User: The target is the copper chaperone CopZ from Aquabacterium commune: MLTLDSDMVSRFTVRNLHMNTHPKALAMNAPTQLTTHELQVKGMSCQHCVKAVTQAVLALDAQAQVGVDLPSGQVSVQTQLSREATAAAIADEGYTVVNP
The starting antibody Fv is: VH: DVQLQESGPSLVKPSQTLSLTCSVTGDVEKVRGLSWIRKFPGNRLEYMGYVDAGGDTYYNPSLKSRISITRDTSKNQYYLDLNSVTTEDTATYYCANYSLRYWGQGTLVTVSA VL: DIVLTQSPATLSVTPGNSVSLSCRASQSIEQLLHWYQQKSHESPRLLIKYAIHLSSGIPSRFSGSGSGTDFTLSINSVETEDFGMYFCQQKYSSPQTFGGGTKLEIK
Where does it sit?

Model: On a helical face of the target that includes Leu60, Glu84, Ala88, Asp92 and Glu93, and on the loop through Thr96. Every structure and outcome here is a model's prediction, plausible but unverified by measurement. Numbering is sequential along each chain, and antibody residues are marked heavy-chain or light-chain.

User: Does aspartate in place of light-chain Glu30 strengthen or weaken the complex?

Model: It is predicted to weaken it. Glutamate hydrogen-bonds to target Ser82, whereas aspartate makes no lasting contact and the pose shifts. The shorter side chain probably cannot reach.

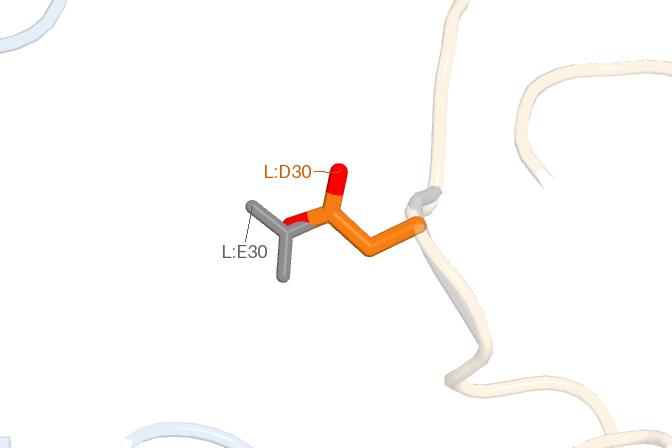
Aspartate in place of light-chain Glu30, with old side chains gray, new ones orange and target residues blue, though none is near enough to appear here. Throughout, dashed lines are the polar contacts of just the one model drawn; the discussion ignores those that don't recur across predictions.

User: With isoleucine in place of heavy-chain Asp52 and serine in place of light-chain Tyr50, is binding tightened or loosened?

Model: Greatly loosened, by the look of the prediction. In the parent, the aspartate hydrogen-bonds to target Thr96, while the tyrosine rests on Leu60 and hydrogen-bonds to Asp92 and the Ala88 backbone. The mutant has no reliable pose, and either loss could matter.

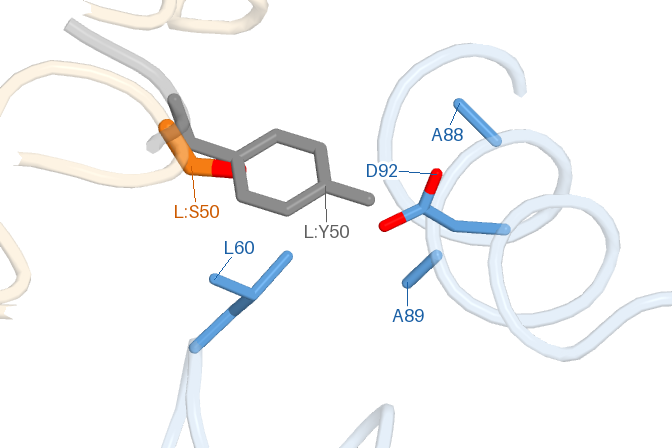
Serine in place of light-chain Tyr50, with target Leu60, Ala88 and Asp92.

User: Do glycine in place of light-chain Leu32 and arginine in place of light-chain Tyr50 improve recognition?

Model: No, predicted recognition worsens sharply, with no dependable placement. Leucine covers target Glu84, Ala85 and Ala88, which glycine cannot do, and arginine lacks tyrosine's ring. The pair plausibly strips away nonpolar packing.

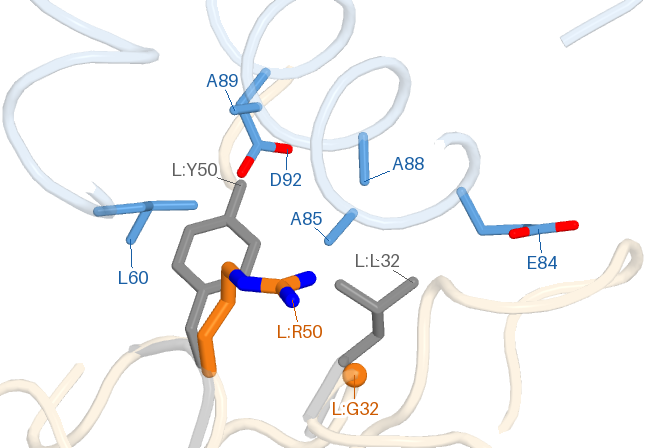
Glycine and arginine in place of light-chain Leu32 and Tyr50, with target Leu60, Ala85 and Ala88.

User: Will the target be bound less tightly with glycine in place of heavy-chain Asp52 and aspartate in place of light-chain Tyr50?

Model: Yes, far less tightly in the model, and the pose is uncertain. Glycine cannot keep the side-chain bond to target Thr96, and the new aspartate might repel target Asp92. Losing light-chain Tyr50 is the common thread in these large setbacks, though it never changes alone.

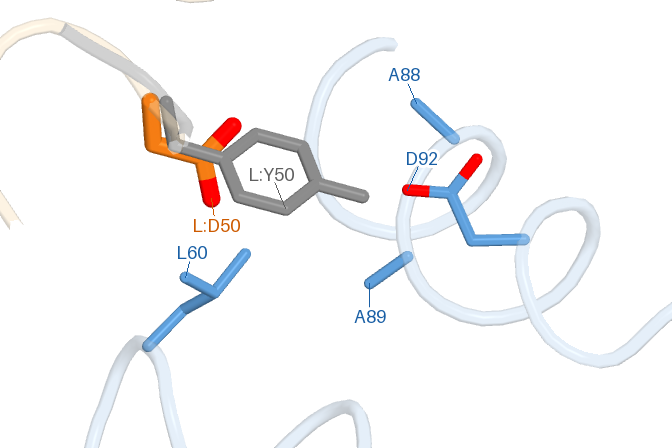
Aspartate in place of light-chain Tyr50, with target Leu60, Ala88 and Asp92.

User: Is affinity gained or lost with serine in place of heavy-chain Gly33, proline in place of heavy-chain Ser99 and phenylalanine in place of light-chain His53?

Model: Much predicted affinity is lost. In the parent, the glycine has no stable contact, the serine lies against target Asp92 and the histidine against Leu60. Proline may distort its loop, but without a trustworthy pose the cause stays open.

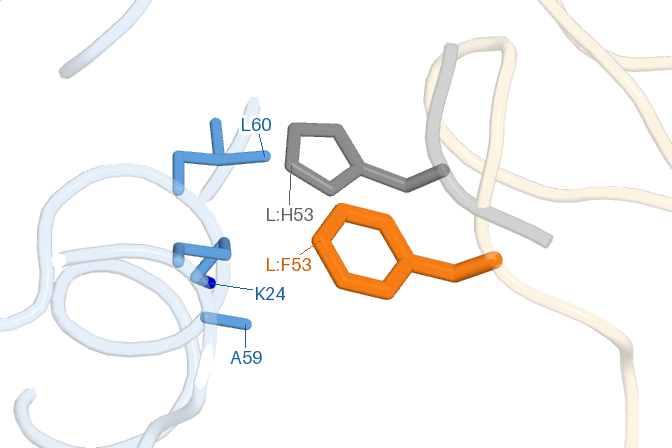
Phenylalanine in place of light-chain His53, with target Ala59 and Leu60.

User: Do lysine in place of heavy-chain Arg32, asparagine in place of light-chain His53 and leucine in place of light-chain Tyr92 strengthen or weaken the complex?

Model: Neither, as modelled, so the parent stays. The pose shifts, and lysine trades arginine's salt bridge and backbone bond with target Glu93 for packing on Tyr95. Asparagine leaves Leu60 and grazes Ala59, while leucine adds Ala85 to the Glu84 contact. Gains and losses may cancel.

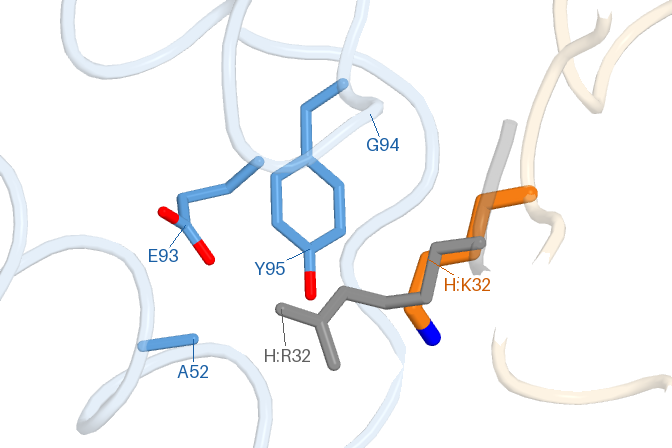
Lysine in place of heavy-chain Arg32, with target Glu93 and Tyr95.

User: With tyrosine in place of heavy-chain Asp52, is binding tightened or loosened?

Model: Seemingly neither, in the prediction, and the edit is dropped. The hydrogen bond to target Thr96 gives way to packing against Gly94 and Tyr95, which may compensate.

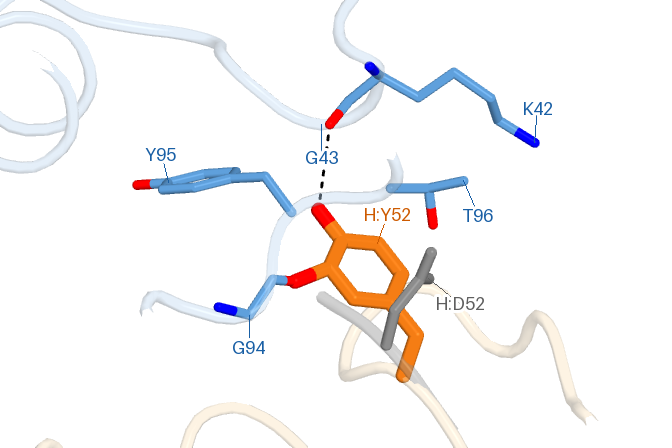
Tyrosine in place of heavy-chain Asp52, with target Gly94, Tyr95 and Thr96.

User: Do leucine in place of heavy-chain Ser99, lysine in place of light-chain Glu30 and tyrosine in place of light-chain Lys91 improve recognition?

Model: No, computed recognition is far worse, and no credible pose emerges. The original residues respectively touch target Asp92, hydrogen-bond to Ser82 and form a salt bridge with Asp92. Uncharged tyrosine cannot keep that bridge, but any of these edits could contribute.

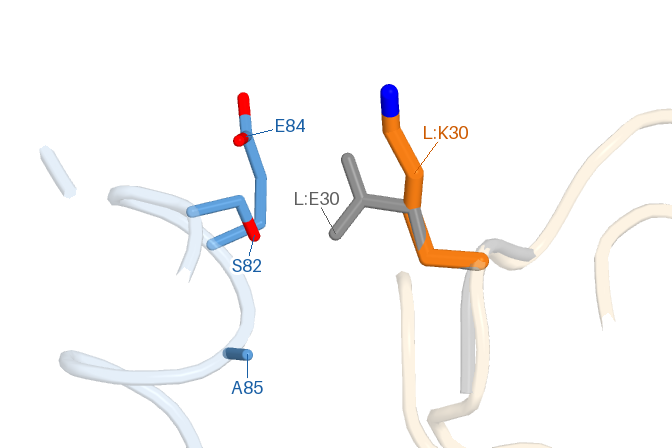
Lysine in place of light-chain Glu30, with target Ser82 and Glu84.

User: Will the target be bound less tightly with arginine in place of light-chain Lys91 and leucine in place of light-chain Tyr92?

Model: No, it is expected to be bound more tightly, and this mutant becomes the parent. Arginine keeps the salt bridge to target Asp92, and leucine covers Ala85 as well as Glu84, although light-chain His53 leaves Leu60. Arginine's broad charged tip and leucine's nonpolar surface could both help.

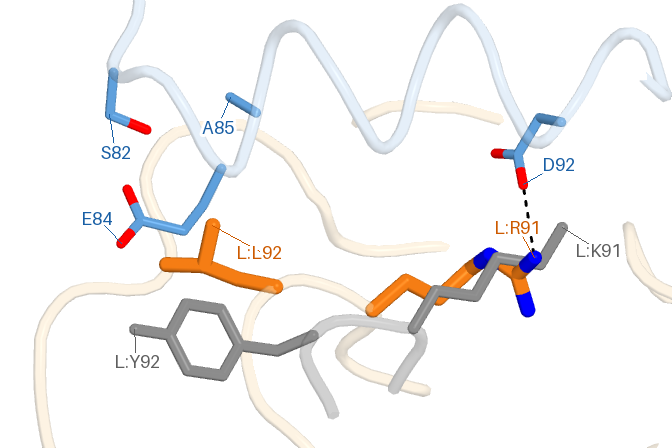
Arginine and leucine in place of light-chain Lys91 and Tyr92, with target Glu84, Ala85 and Asp92.

User: Is affinity gained or lost with arginine in place of heavy-chain Tyr98?

Model: Predicted affinity is gained, and the edit is kept. Tyrosine lies against target Ala91 and Asp92; arginine hydrogen-bonds to the Ala91 backbone and rests on Gly94. Its charge probably suits the exposed carbonyls at this helix end. As the pose shifts, heavy-chain Arg32, Ala53 and Asp56 gain contacts with target Tyr95, Gly94 and Thr96, respectively.

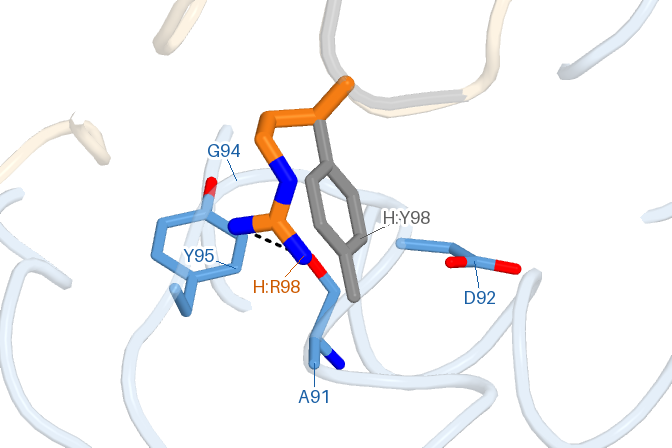
Arginine in place of heavy-chain Tyr98, with target Ala91, Asp92 and Gly94.

User: Does asparagine in place of light-chain Ser93 strengthen or weaken the complex?

Model: Neither, the model suggests, so serine stays. Its hydrogen bond to target Glu84 disappears without replacement, implying that the bond contributes little.

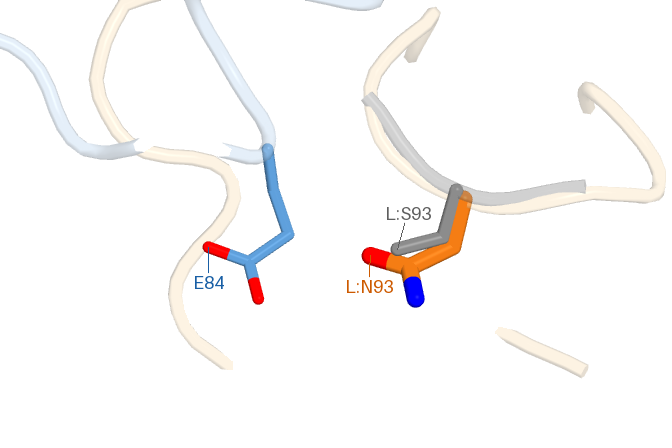
Asparagine in place of light-chain Ser93, with target Glu84.

User: With asparagine in place of light-chain Lys49 and tyrosine in place of light-chain Arg91, is binding tightened or loosened?

Model: Markedly loosened, going by the prediction. Neither residue at 49 holds a contact, but tyrosine swaps the salt bridge with target Asp92 for packing on Ala88. The pose shifts, costing heavy-chain bonds to target Thr96 and Asp92. The lost bridge is the likelier cause, though both edits remove positive charge.

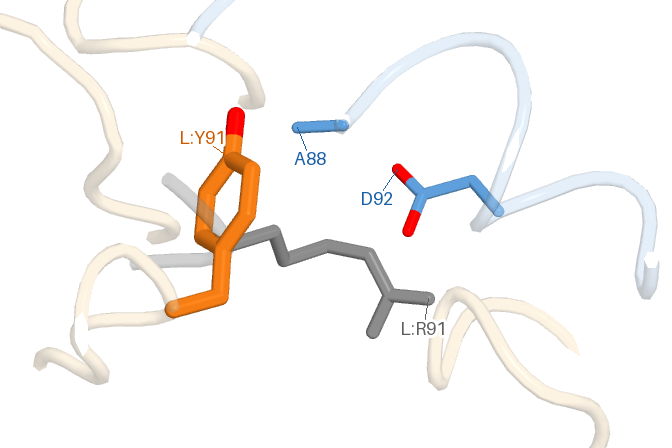
Tyrosine in place of light-chain Arg91, with target Ala88 and Asp92.

User: Do tyrosine in place of light-chain Ser56 and asparagine in place of light-chain Ser93 improve recognition?

Model: No, predicted recognition is essentially unaffected, and neither edit is kept. Position 56 makes no lasting contact either way. The bond to target Glu84 goes again, and light-chain Gln31 leaves target Leu60, apparently at little cost.

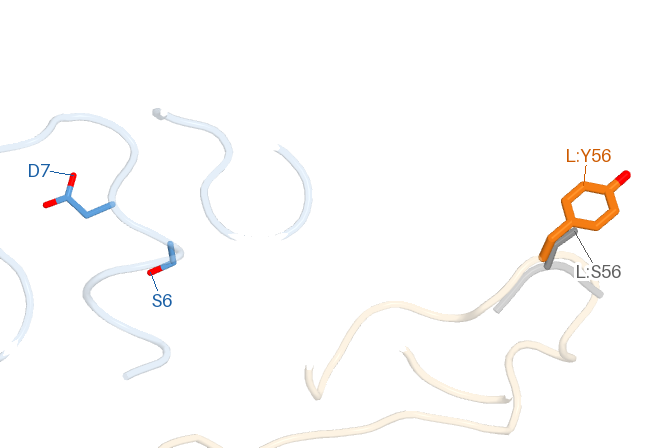
Tyrosine in place of light-chain Ser56, with target Ser6 and Asp7.

User: Will the target be bound less tightly with arginine in place of heavy-chain Lys30 and tyrosine in place of heavy-chain Arg98?

Model: Yes, less tightly, as computed. Position 30 has no stable contact before or after. Tyrosine packs against target Ala91, Asp92 and Gly94 but loses the Ala91 backbone bond, and other heavy-chain bonds to Asp92, Gly94 and Thr96 vanish. This fits the earlier gain from arginine at 98.

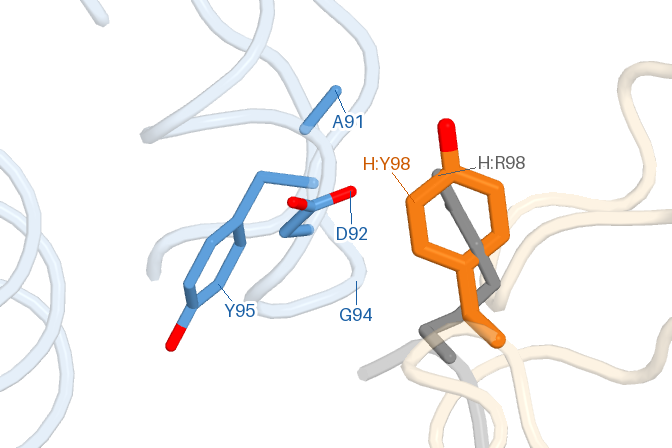
Tyrosine in place of heavy-chain Arg98, with target Ala91, Asp92 and Gly94.

User: Is affinity gained or lost with serine in place of heavy-chain Gly54 and asparagine in place of light-chain His53?

Model: It is gained in the model, and both edits carry forward. Where glycine has no steady contact, serine touches target Lys42 and hydrogen-bonds to Thr96. Asparagine preserves the bond histidine now makes to the Ala59 backbone. Heavy-chain Asp52 also gains target Gly94, and light-chain Tyr50 gains Ala59. The new hydroxyl may help, but its effect is not isolated.

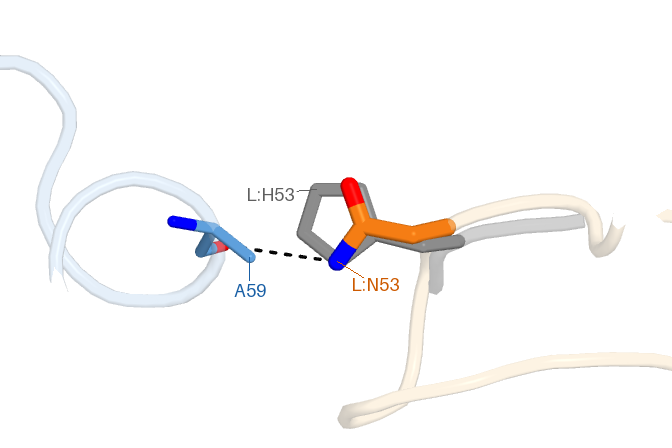
Asparagine in place of light-chain His53, with target Ala59.

User: Do glycine in place of heavy-chain Asp56, aspartate in place of heavy-chain Ser99 and lysine in place of light-chain Gln31 strengthen or weaken the complex?

Model: They are predicted to strengthen it and are kept, though the contacts do not clearly explain why. Glycine gives up a salt bridge to target Lys42 and a bond to Thr96. Aspartate keeps the backbone bond to Asp92 and adds packing, despite like-charged Glu93 nearby. Lysine, like glutamine, only brushes Leu60. Heavy-chain Ser54 switches from target Thr96 to the Gly43 backbone, heavy-chain Arg98 gains Asp92, and light-chain Glu30 gains the Ser82 backbone.

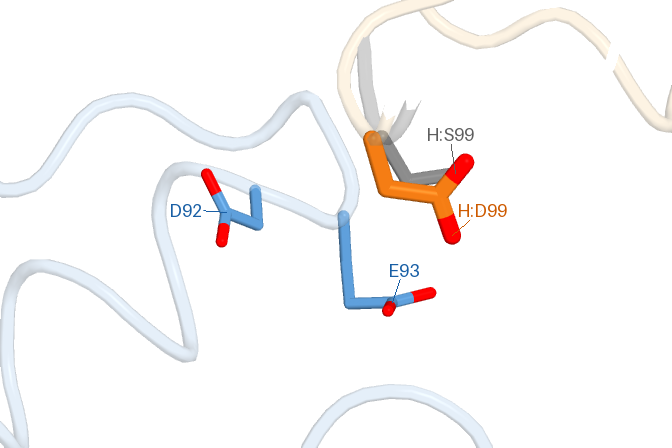
Aspartate in place of heavy-chain Ser99, with target Asp92 and Glu93.

User: Which design is best overall, and what does this target want?

Model: That last mutant, whose predicted binding far exceeds the starting design's, with a confidently modelled interface: VH: DVQLQESGPSLVKPSQTLSLTCSVTGDVEKVRGLSWIRKFPGNRLEYMGYVDASGGTYYNPSLKSRISITRDTSKNQYYLDLNSVTTEDTATYYCANRDLRYWGQGTLVTVSA VL: DIVLTQSPATLSVTPGNSVSLSCRASQSIEKLLHWYQQKSHESPRLLIKYAINLSSGIPSRFSGSGSGTDFTLSINSVETEDFGMYFCQQRLSSPQTFGGGTKLEIK

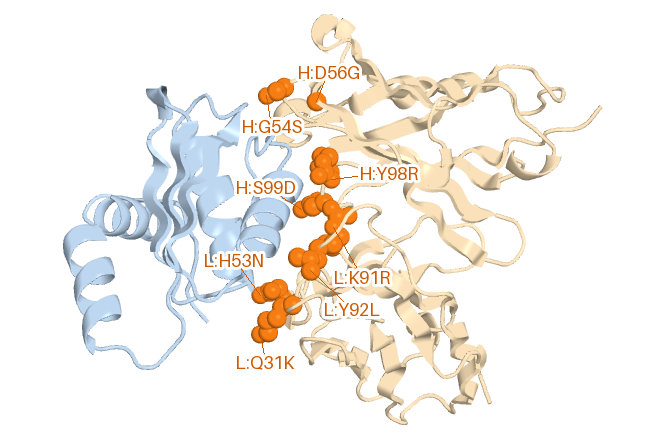
The final complex, with the target pale blue, the binder pale orange and side chains differing from the start as orange spheres.

The predictions favor surrounding target Asp92 with a positive charge at light-chain 91, light-chain Tyr50 and the backbone of heavy-chain 99. Heavy-chain Arg98 bonds to the target's Ala91 backbone, while heavy-chain Arg32 and light-chain Lys49 pair with target Glu93.

Target Leu60, Ala85 and Ala89 suit the nonpolar surfaces of light-chain Leu32, Tyr50 and Leu92. At the edges, the predictions favor hydrogen bonds: light-chain Glu30 to target Ser82, light-chain Asn53 to target Ala59, and heavy-chain Ser54 to target Gly43.

They caution against shortening light-chain Glu30 or restoring tyrosine at heavy-chain 98. On evidence from combined edits only, they also argue against replacing light-chain Tyr50, removing the charge at light-chain 91, or putting proline or leucine at heavy-chain 99.